Designing a minibinder against a YwqJ-related putative deaminase from Actinomycetes

Target sequence: MLAGSTPVLVHNCGESAVEAAQGVADASASIRPSAARPAVAEAIRLPSGRVIASASVRGVQVRLHPAVSAVLSTVAPGARGVGHGKCGLAVCISQALFTGESPMGADAAAVIIRGNVEHPKHGFPVGPCDSCRSLSEHFKLNFVTDD

Starting binder sequence: DDDDKEYLSLEEALALLKKRASFKVVYIAIFSIIAFGSSDKDKKAALEKLQADATKALAELKEKNKDDPKISGKISAVRFTLNRKANLRLKALQ

Co-folded model of the target and the binder:
Amino acid sequence: MLAGSTPVLVHNCGESAVEAAQGVADASASIRPSAARPAVAEAIRLPSGRVIASASVRGVQVRLHPAVSAVLSTVAPGARGVGHGKCGLAVCISQALFTGESPMGADAAAVIIRGNVEHPKHGFPVGPCDSCRSLSEHFKLNFVTDD
Amino acid sequence: DDDDKEYLSLEEALALLKKRASFKVVYIAIFSIIAFGSSDKDKKAALEKLQADATKALAELKEKNKDDPKISGKISAVRFTLNRKANLRLKALQ
Repeated sequence: MLAGSTPVLVHNCGESAVEAAQGVADASASIRPSAARPAVAEAIRLPSGRVIASASVRGVQVRLHPAVSAVLSTVAPGARGVGHGKCGLAVCISQALFTGESPMGADAAAVIIRGNVEHPKHGFPVGPCDSCRSLSEHFKLNFVTDD
Repeated sequence: DDDDKEYLSLEEALALLKKRASFKVVYIAIFSIIAFGSSDKDKKAALEKLQADATKALAELKEKNKDDPKISGKISAVRFTLNRKANLRLKALQ
């Protein structure tokens, strides 16, 4: 039983990116006030089977890998989404790179976070945001969505 | 988006899931059962039936698509999502 806090990053063999992102979303649903609650949770599943998940980061220092920062810097200012450089996908990719694993070709997912796990939209998979799209294209990520 | 809600009967949702895996269909089907069920007993029965029948439909789709890893993986993710959301609502109805 974890004491004091819920983990933001999850590592499980066999778990899908959607499953891991939904776990982070569930853990984030009770955060108050709503301004402090992340809006989206993201995850990647590396070719090795390693899964990394994170919510979007609010306000605090985030150490991104230089390769991730470089990709994000190529997004034109007018194409940047809210929270550019703070998305959970950037964190997930950075963590893989810092540990020496390439995120190239990983499966990826992003899911909506709401303040109640029973909310009709909570956990629903979405496509990458504008900033996440640049990362997805650079690293050839396979996002799981309805289409 | 949130202002233009859609609804599906259990039969409609199952027919769609037999054709392709869809997160949207799963979410709408569960929402429809909760919104329009006559009693907690009826909602519970409908959710259990949705789980059983949709799981079967998705398993058949997965077999048909076993040679396409992306489609097969999406089917598995939709099945997981179905079970997660249905189980949350079943627990709430107890």

The structures and outcomes here are all computed predictions, untested by experiment.

Q: With the starting binder as the baseline, is predicted binding increased, decreased or unchanged by the binder mutation p.Phe23Tyr?

A: Greatly decreased. Phe23, in binder helix 2, nestles against the target's Val18, Phe124, Pro125, Val144, Thr145 and Asp146. With tyrosine, no reliable complex emerges. This largely nonpolar pocket may accommodate the added hydroxyl poorly.

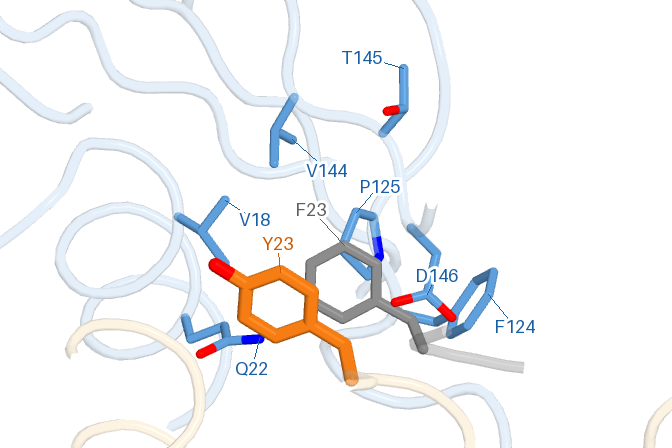
p.Phe23Tyr, with the old side chain gray, the new one orange, and target residues including Val18, Phe124 and Val144 blue. Each close-up shows one of several predicted models, with close polar atoms joined by dashes; some don't hold up in repeat predictions, and the text doesn't count them.

Q: At your best estimate, does p.Ala92Glu strengthen, weaken or preserve binding?

A: It weakens it sharply, by this prediction. Ala92, in binder helix 4, only grazes the target's Glu118, and the mutant cannot be placed with confidence. Repulsion between the glutamates is a plausible cause.

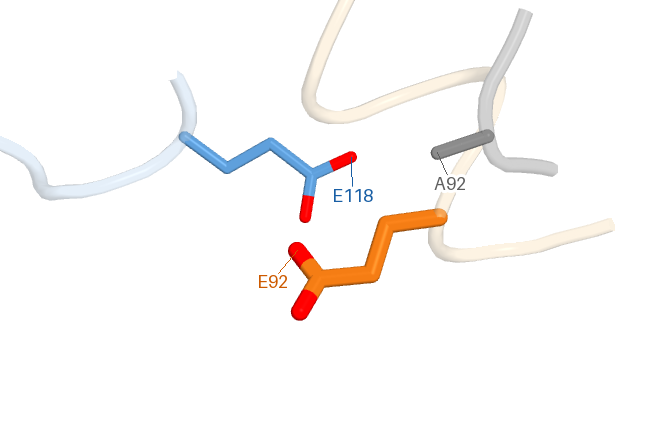
p.Ala92Glu beside the target's Glu118.

Q: Do p.Phe31Tyr and p.Lys85Arg together improve predicted binding?

A: Yes, greatly, and this design becomes the baseline. Either ring at position 31 rests on the target's Pro120. Arg85 keeps lysine's hydrogen bonds to the target backbone at Val117 and His122 and adds His119, perhaps because its broad guanidinium group offers more donors. This design alone cannot apportion the credit.

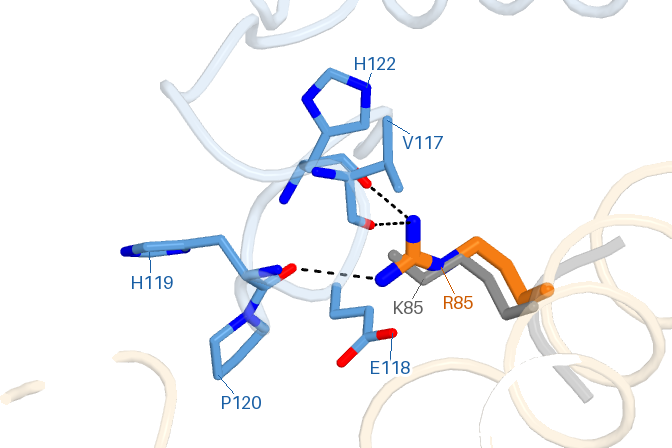
p.Lys85Arg with the target's Val117, His119 and His122.

Q: True or false: with p.Ala21Leu, predicted binding falls below the baseline's.

A: True, far below. Both residues at this binder loop position merely brush the target's Asp146, while the binder's Tyr31 loses touch with target Pro120. Leucine's bulk might shift the binder, but the local contacts do not explain the drop.

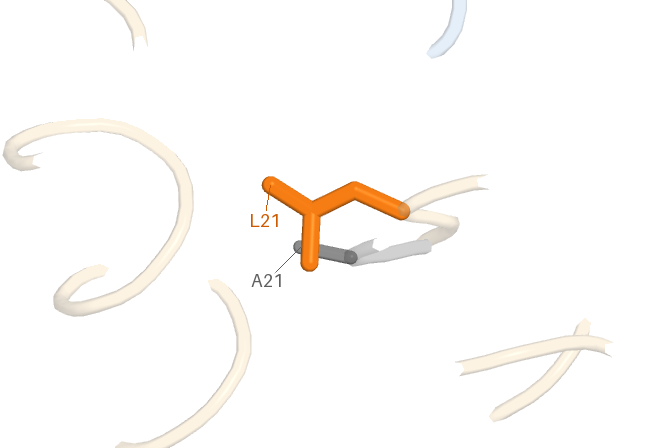
p.Ala21Leu, with no target residue near enough to draw.

Q: How would you classify predicted binding with p.Leu88Ile: increased, decreased or unchanged?

A: Increased, so the mutation joins the baseline. In helix 4, leucine meets the target's Val117 and Glu118, and isoleucine only Val117. The binder's Arg85 meanwhile trades its bonds to the target's Val117 and His119 backbone for a salt bridge with Asp26, so the benefit may be indirect.

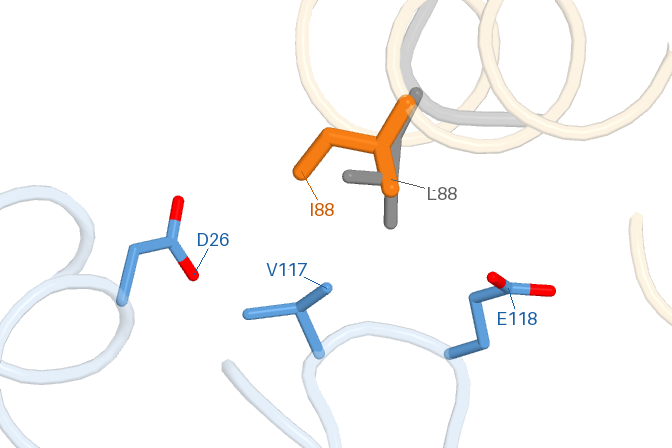
p.Leu88Ile with the target's Asp26, Val117 and Glu118.

Q: Would you estimate that p.Arg85Lys strengthens, weakens or preserves binding?

A: Weakens, as modelled. Lysine hydrogen-bonds to the target backbone at Val117, His119 and His122 but lacks the Asp26 salt bridge, and packing shifts around the binder's Tyr27 and Ile88. Arginine's longer reach, spanning Asp26 and His122, seems worth more here than extra backbone bonds.

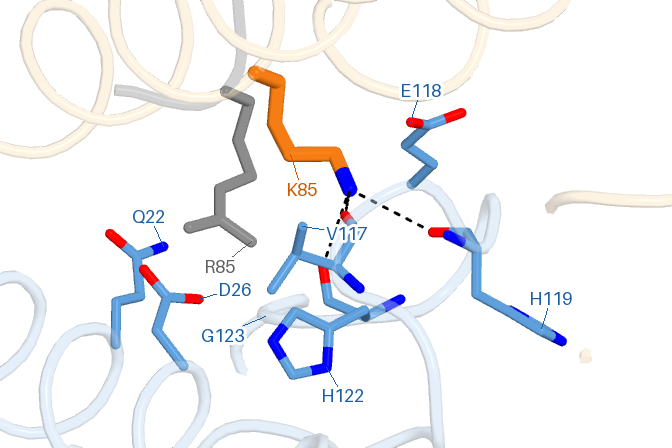
p.Arg85Lys with the target's Asp26, Val117, His119 and His122.

Q: Does combining p.Ala21Met with p.Lys24Glu improve predicted binding?

A: No, it makes it much worse, leaving no dependable bound arrangement. In the baseline, Lys24 lies against the target's Phe124 and bonds through its backbone to Asp146. Glutamate might repel that aspartate, or methionine might crowd the binder's loop; the effects cannot be separated.

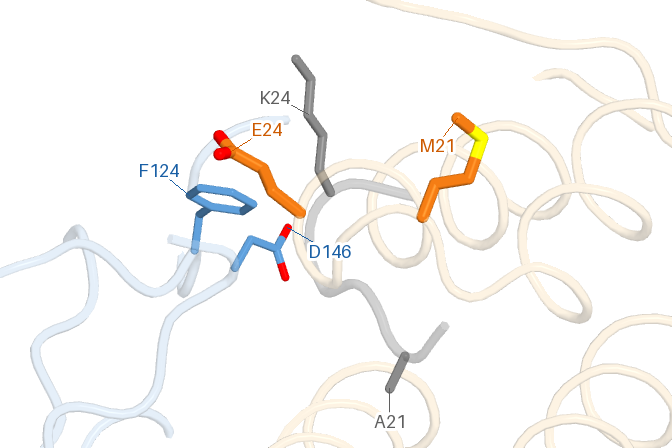
p.Lys24Glu and p.Ala21Met, laid onto the earlier design's pose, with the target's Phe124 and Asp146.

Q: True or false: with p.Tyr27Ile, the binder is no longer expected to bind as well as the baseline.

A: True, by a wide margin. From helix 2, Tyr27 lies along the target's Pro120, His122, Gly123 and Phe124, hydrogen-bonding to the backbone of all but the proline. Isoleucine keeps only the packing against Phe124, presumably because it has neither the ring nor the hydroxyl.

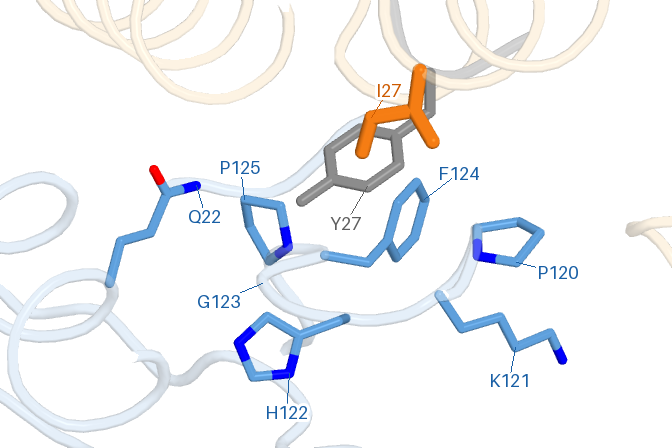
p.Tyr27Ile with target residues Pro120 through Pro125.

Q: Is predicted binding increased, decreased or unchanged by p.Phe23Ile plus p.Lys24Val?

A: Decreased steeply, with no trustworthy complex. Both original residues touch the target's Phe124 and bond through their backbones to Asp146. Shorter, beta-branched replacements may fill the site poorly or unsettle helix 2, though neither can be blamed individually.

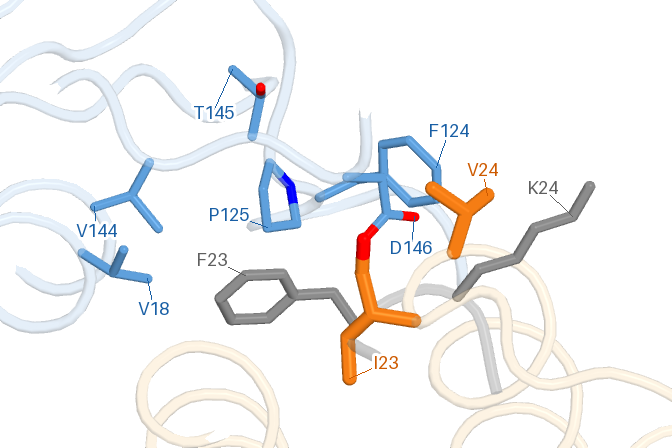
p.Phe23Ile and p.Lys24Val with the target's Val18, Phe124 and Asp146.

Q: What is your estimate for p.Thr81Phe with p.Arg85Tyr: is binding strengthened, weakened or preserved?

A: Severely weakened, the prediction says, and the binder's placement becomes uncertain. In the baseline, Thr81 hydrogen-bonds to the target's Gln22, and Arg85 engages its Asp26 and His122. Aromatic rings a helical turn apart may together be too bulky for this polar patch.

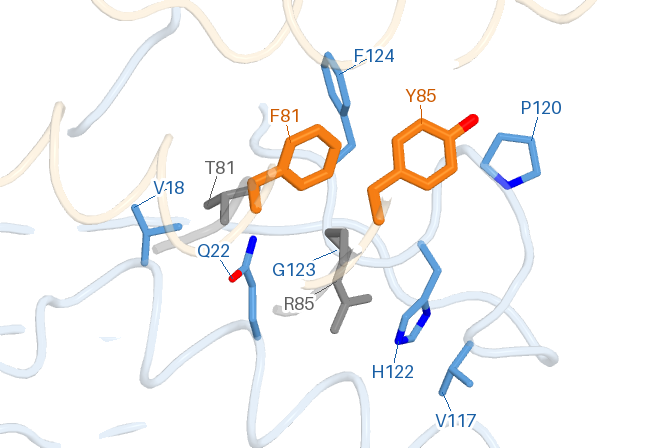
p.Arg85Tyr and p.Thr81Phe with the target's Gln22, Val117 and His122.

Q: Does p.Thr81Leu improve predicted binding?

A: No, it makes it worse. Leucine reaches the target's Pro125 but cannot hydrogen-bond to its Gln22. The binder's Arg85 switches from target His122 to Gln22, and its Phe23 loses target Val18. A new salt bridge from binder Asp4 to target Lys121 apparently fails to compensate.

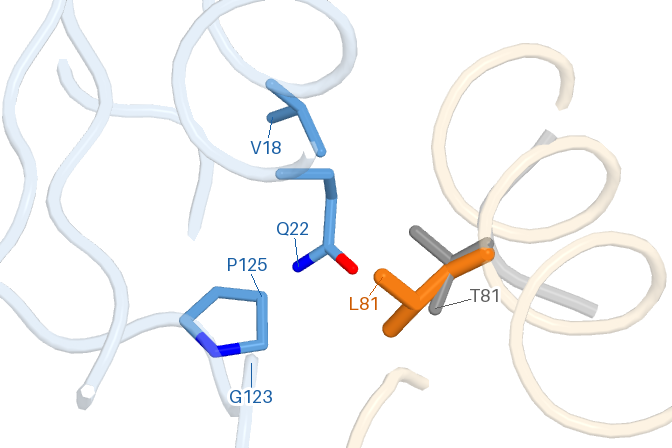
p.Thr81Leu with the target's Val18, Gln22 and Pro125.

Q: True or false: with p.Arg85Gln and p.Ala92Ile, predicted binding is weaker than the baseline's.

A: True, it is weaker. Neutral Gln85 loses the salt bridge to the target's Asp26 and scarcely reaches its His122. Ile92 settles against target Glu118, which loses its salt bridge with binder Arg89. Either lost charge pair could contribute.

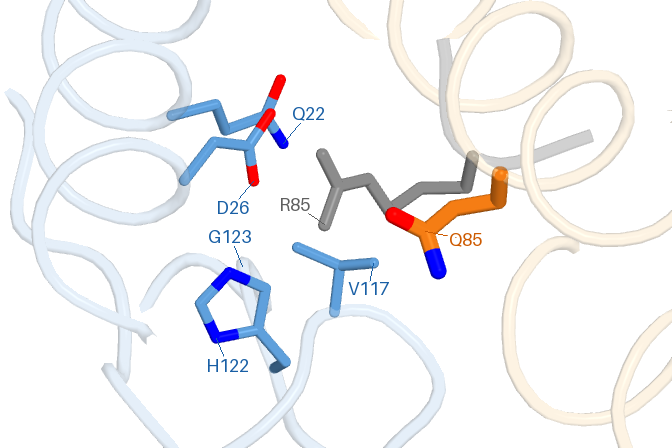
p.Arg85Gln with the target's Asp26 and His122.

Q: How would you classify predicted binding with p.Phe23Tyr and p.Arg85Tyr: increased, decreased or unchanged?

A: Greatly decreased. Tyr85 makes broad contact and hydrogen-bonds to the target's Asp26, but offers no charge. Tyr23 loses the target's Phe124 and Thr145 and the backbone bond to Asp146, while the binder's Tyr27 loses target Pro120 and its bond to His122. New contacts elsewhere seem a poor exchange for these anchors.

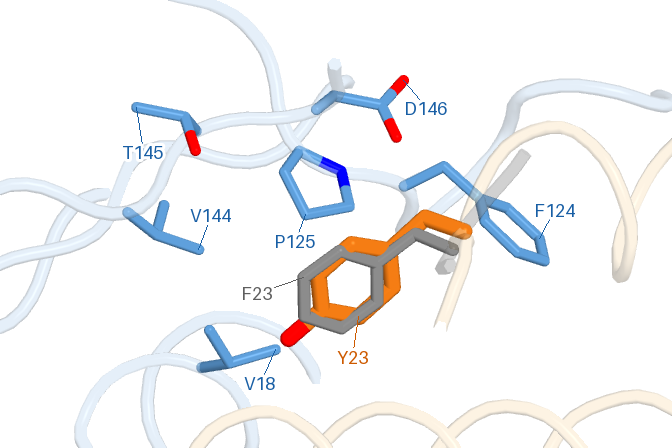
p.Phe23Tyr with the target's Phe124, Thr145 and Asp146.

Q: By your estimate, does p.Tyr31Phe strengthen, weaken or preserve binding?

A: Preserves it, as computed, and the baseline keeps Tyr31. Both rings sit on the target's Pro120, so the hydroxyl looks dispensable. This suggests that p.Lys85Arg supplies the gain in the earlier paired design.

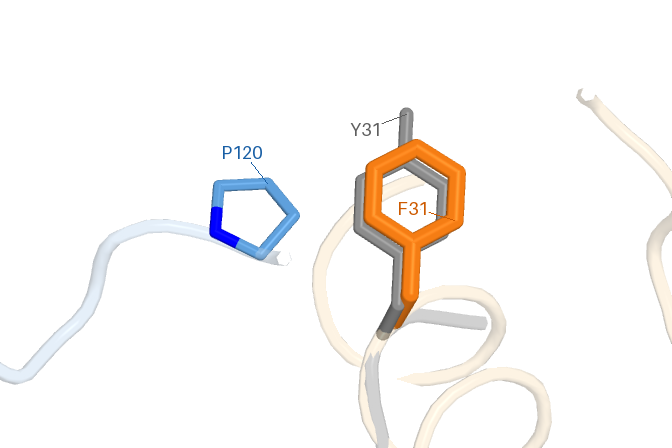
p.Tyr31Phe beside the target's Pro120.

Q: Does p.Ala77Ser improve predicted binding?

A: No, it's roughly neutral, and Ala77 stays. Either small side chain on helix 4 fits against the target's Val18, and serine's hydroxyl gains no hydrogen bond to the target.

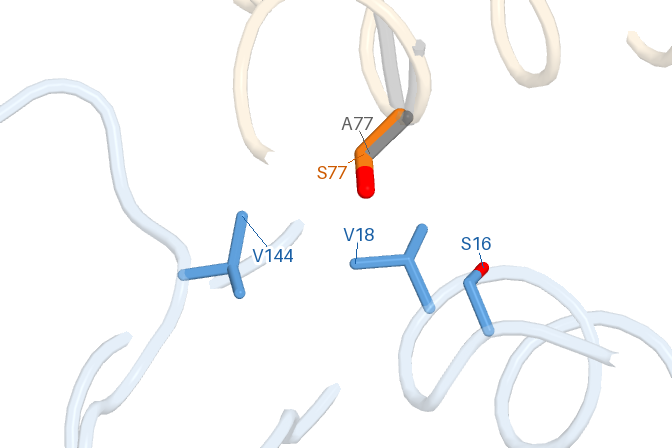
p.Ala77Ser with the target's Ser16, Val18 and Val144.

Q: True or false: with p.Ile71Thr and p.Arg89Lys, the binder is expected to bind less well than the baseline.

A: False; predicted binding is about equal, and the baseline stands. Neither residue at position 71 contacts the target steadily. Lys89 loses the salt bridge with the target's Glu118 but still leans on it and bonds to its backbone, which may be enough.

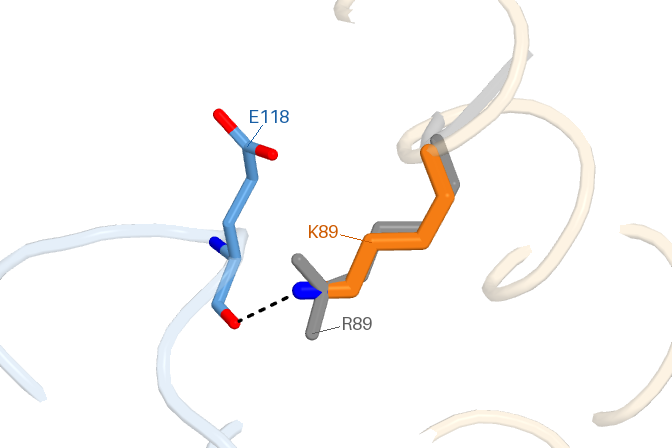
p.Arg89Lys beside the target's Glu118.

The best design overall carries p.Phe31Tyr, p.Lys85Arg and p.Leu88Ile. It is predicted to bind far better than the starting binder, with a confidently modelled interface.

Final sequence: DDDDKEYLSLEEALALLKKRASFKVVYIAIYSIIAFGSSDKDKKAALEKLQADATKALAELKEKNKDDPKISGKISAVRFTLNRRANIRLKALQ

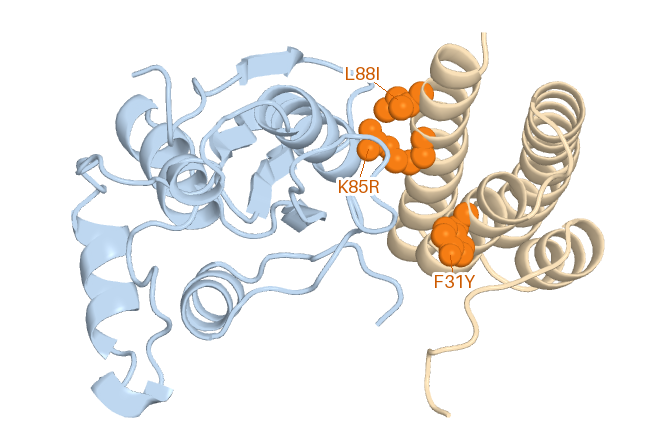
The whole final complex, with the target pale blue, the binder pale orange and the changed side chains as orange spheres.

On binder helix 2, the predictions favor phenylalanine at 23 for the pocket around the target's Val18, Phe124 and Val144, and tyrosine at 27 to bond with the target's loop backbone. Phenylalanine or tyrosine serves at 31. On helix 4, they favor small, polar threonine at 81 for target Gln22, arginine at 85 for target Asp26 and His122, and isoleucine at 88 against target Val117. Serine at 77 and lysine at 89 appear tolerated.

The predictions disfavor tyrosine at binder position 23, isoleucine at 27, leucine at 21 or 81, and glutamate at 92. Replacing Lys24 or removing the charge at 85 also looks risky, though both occur only alongside other mutations.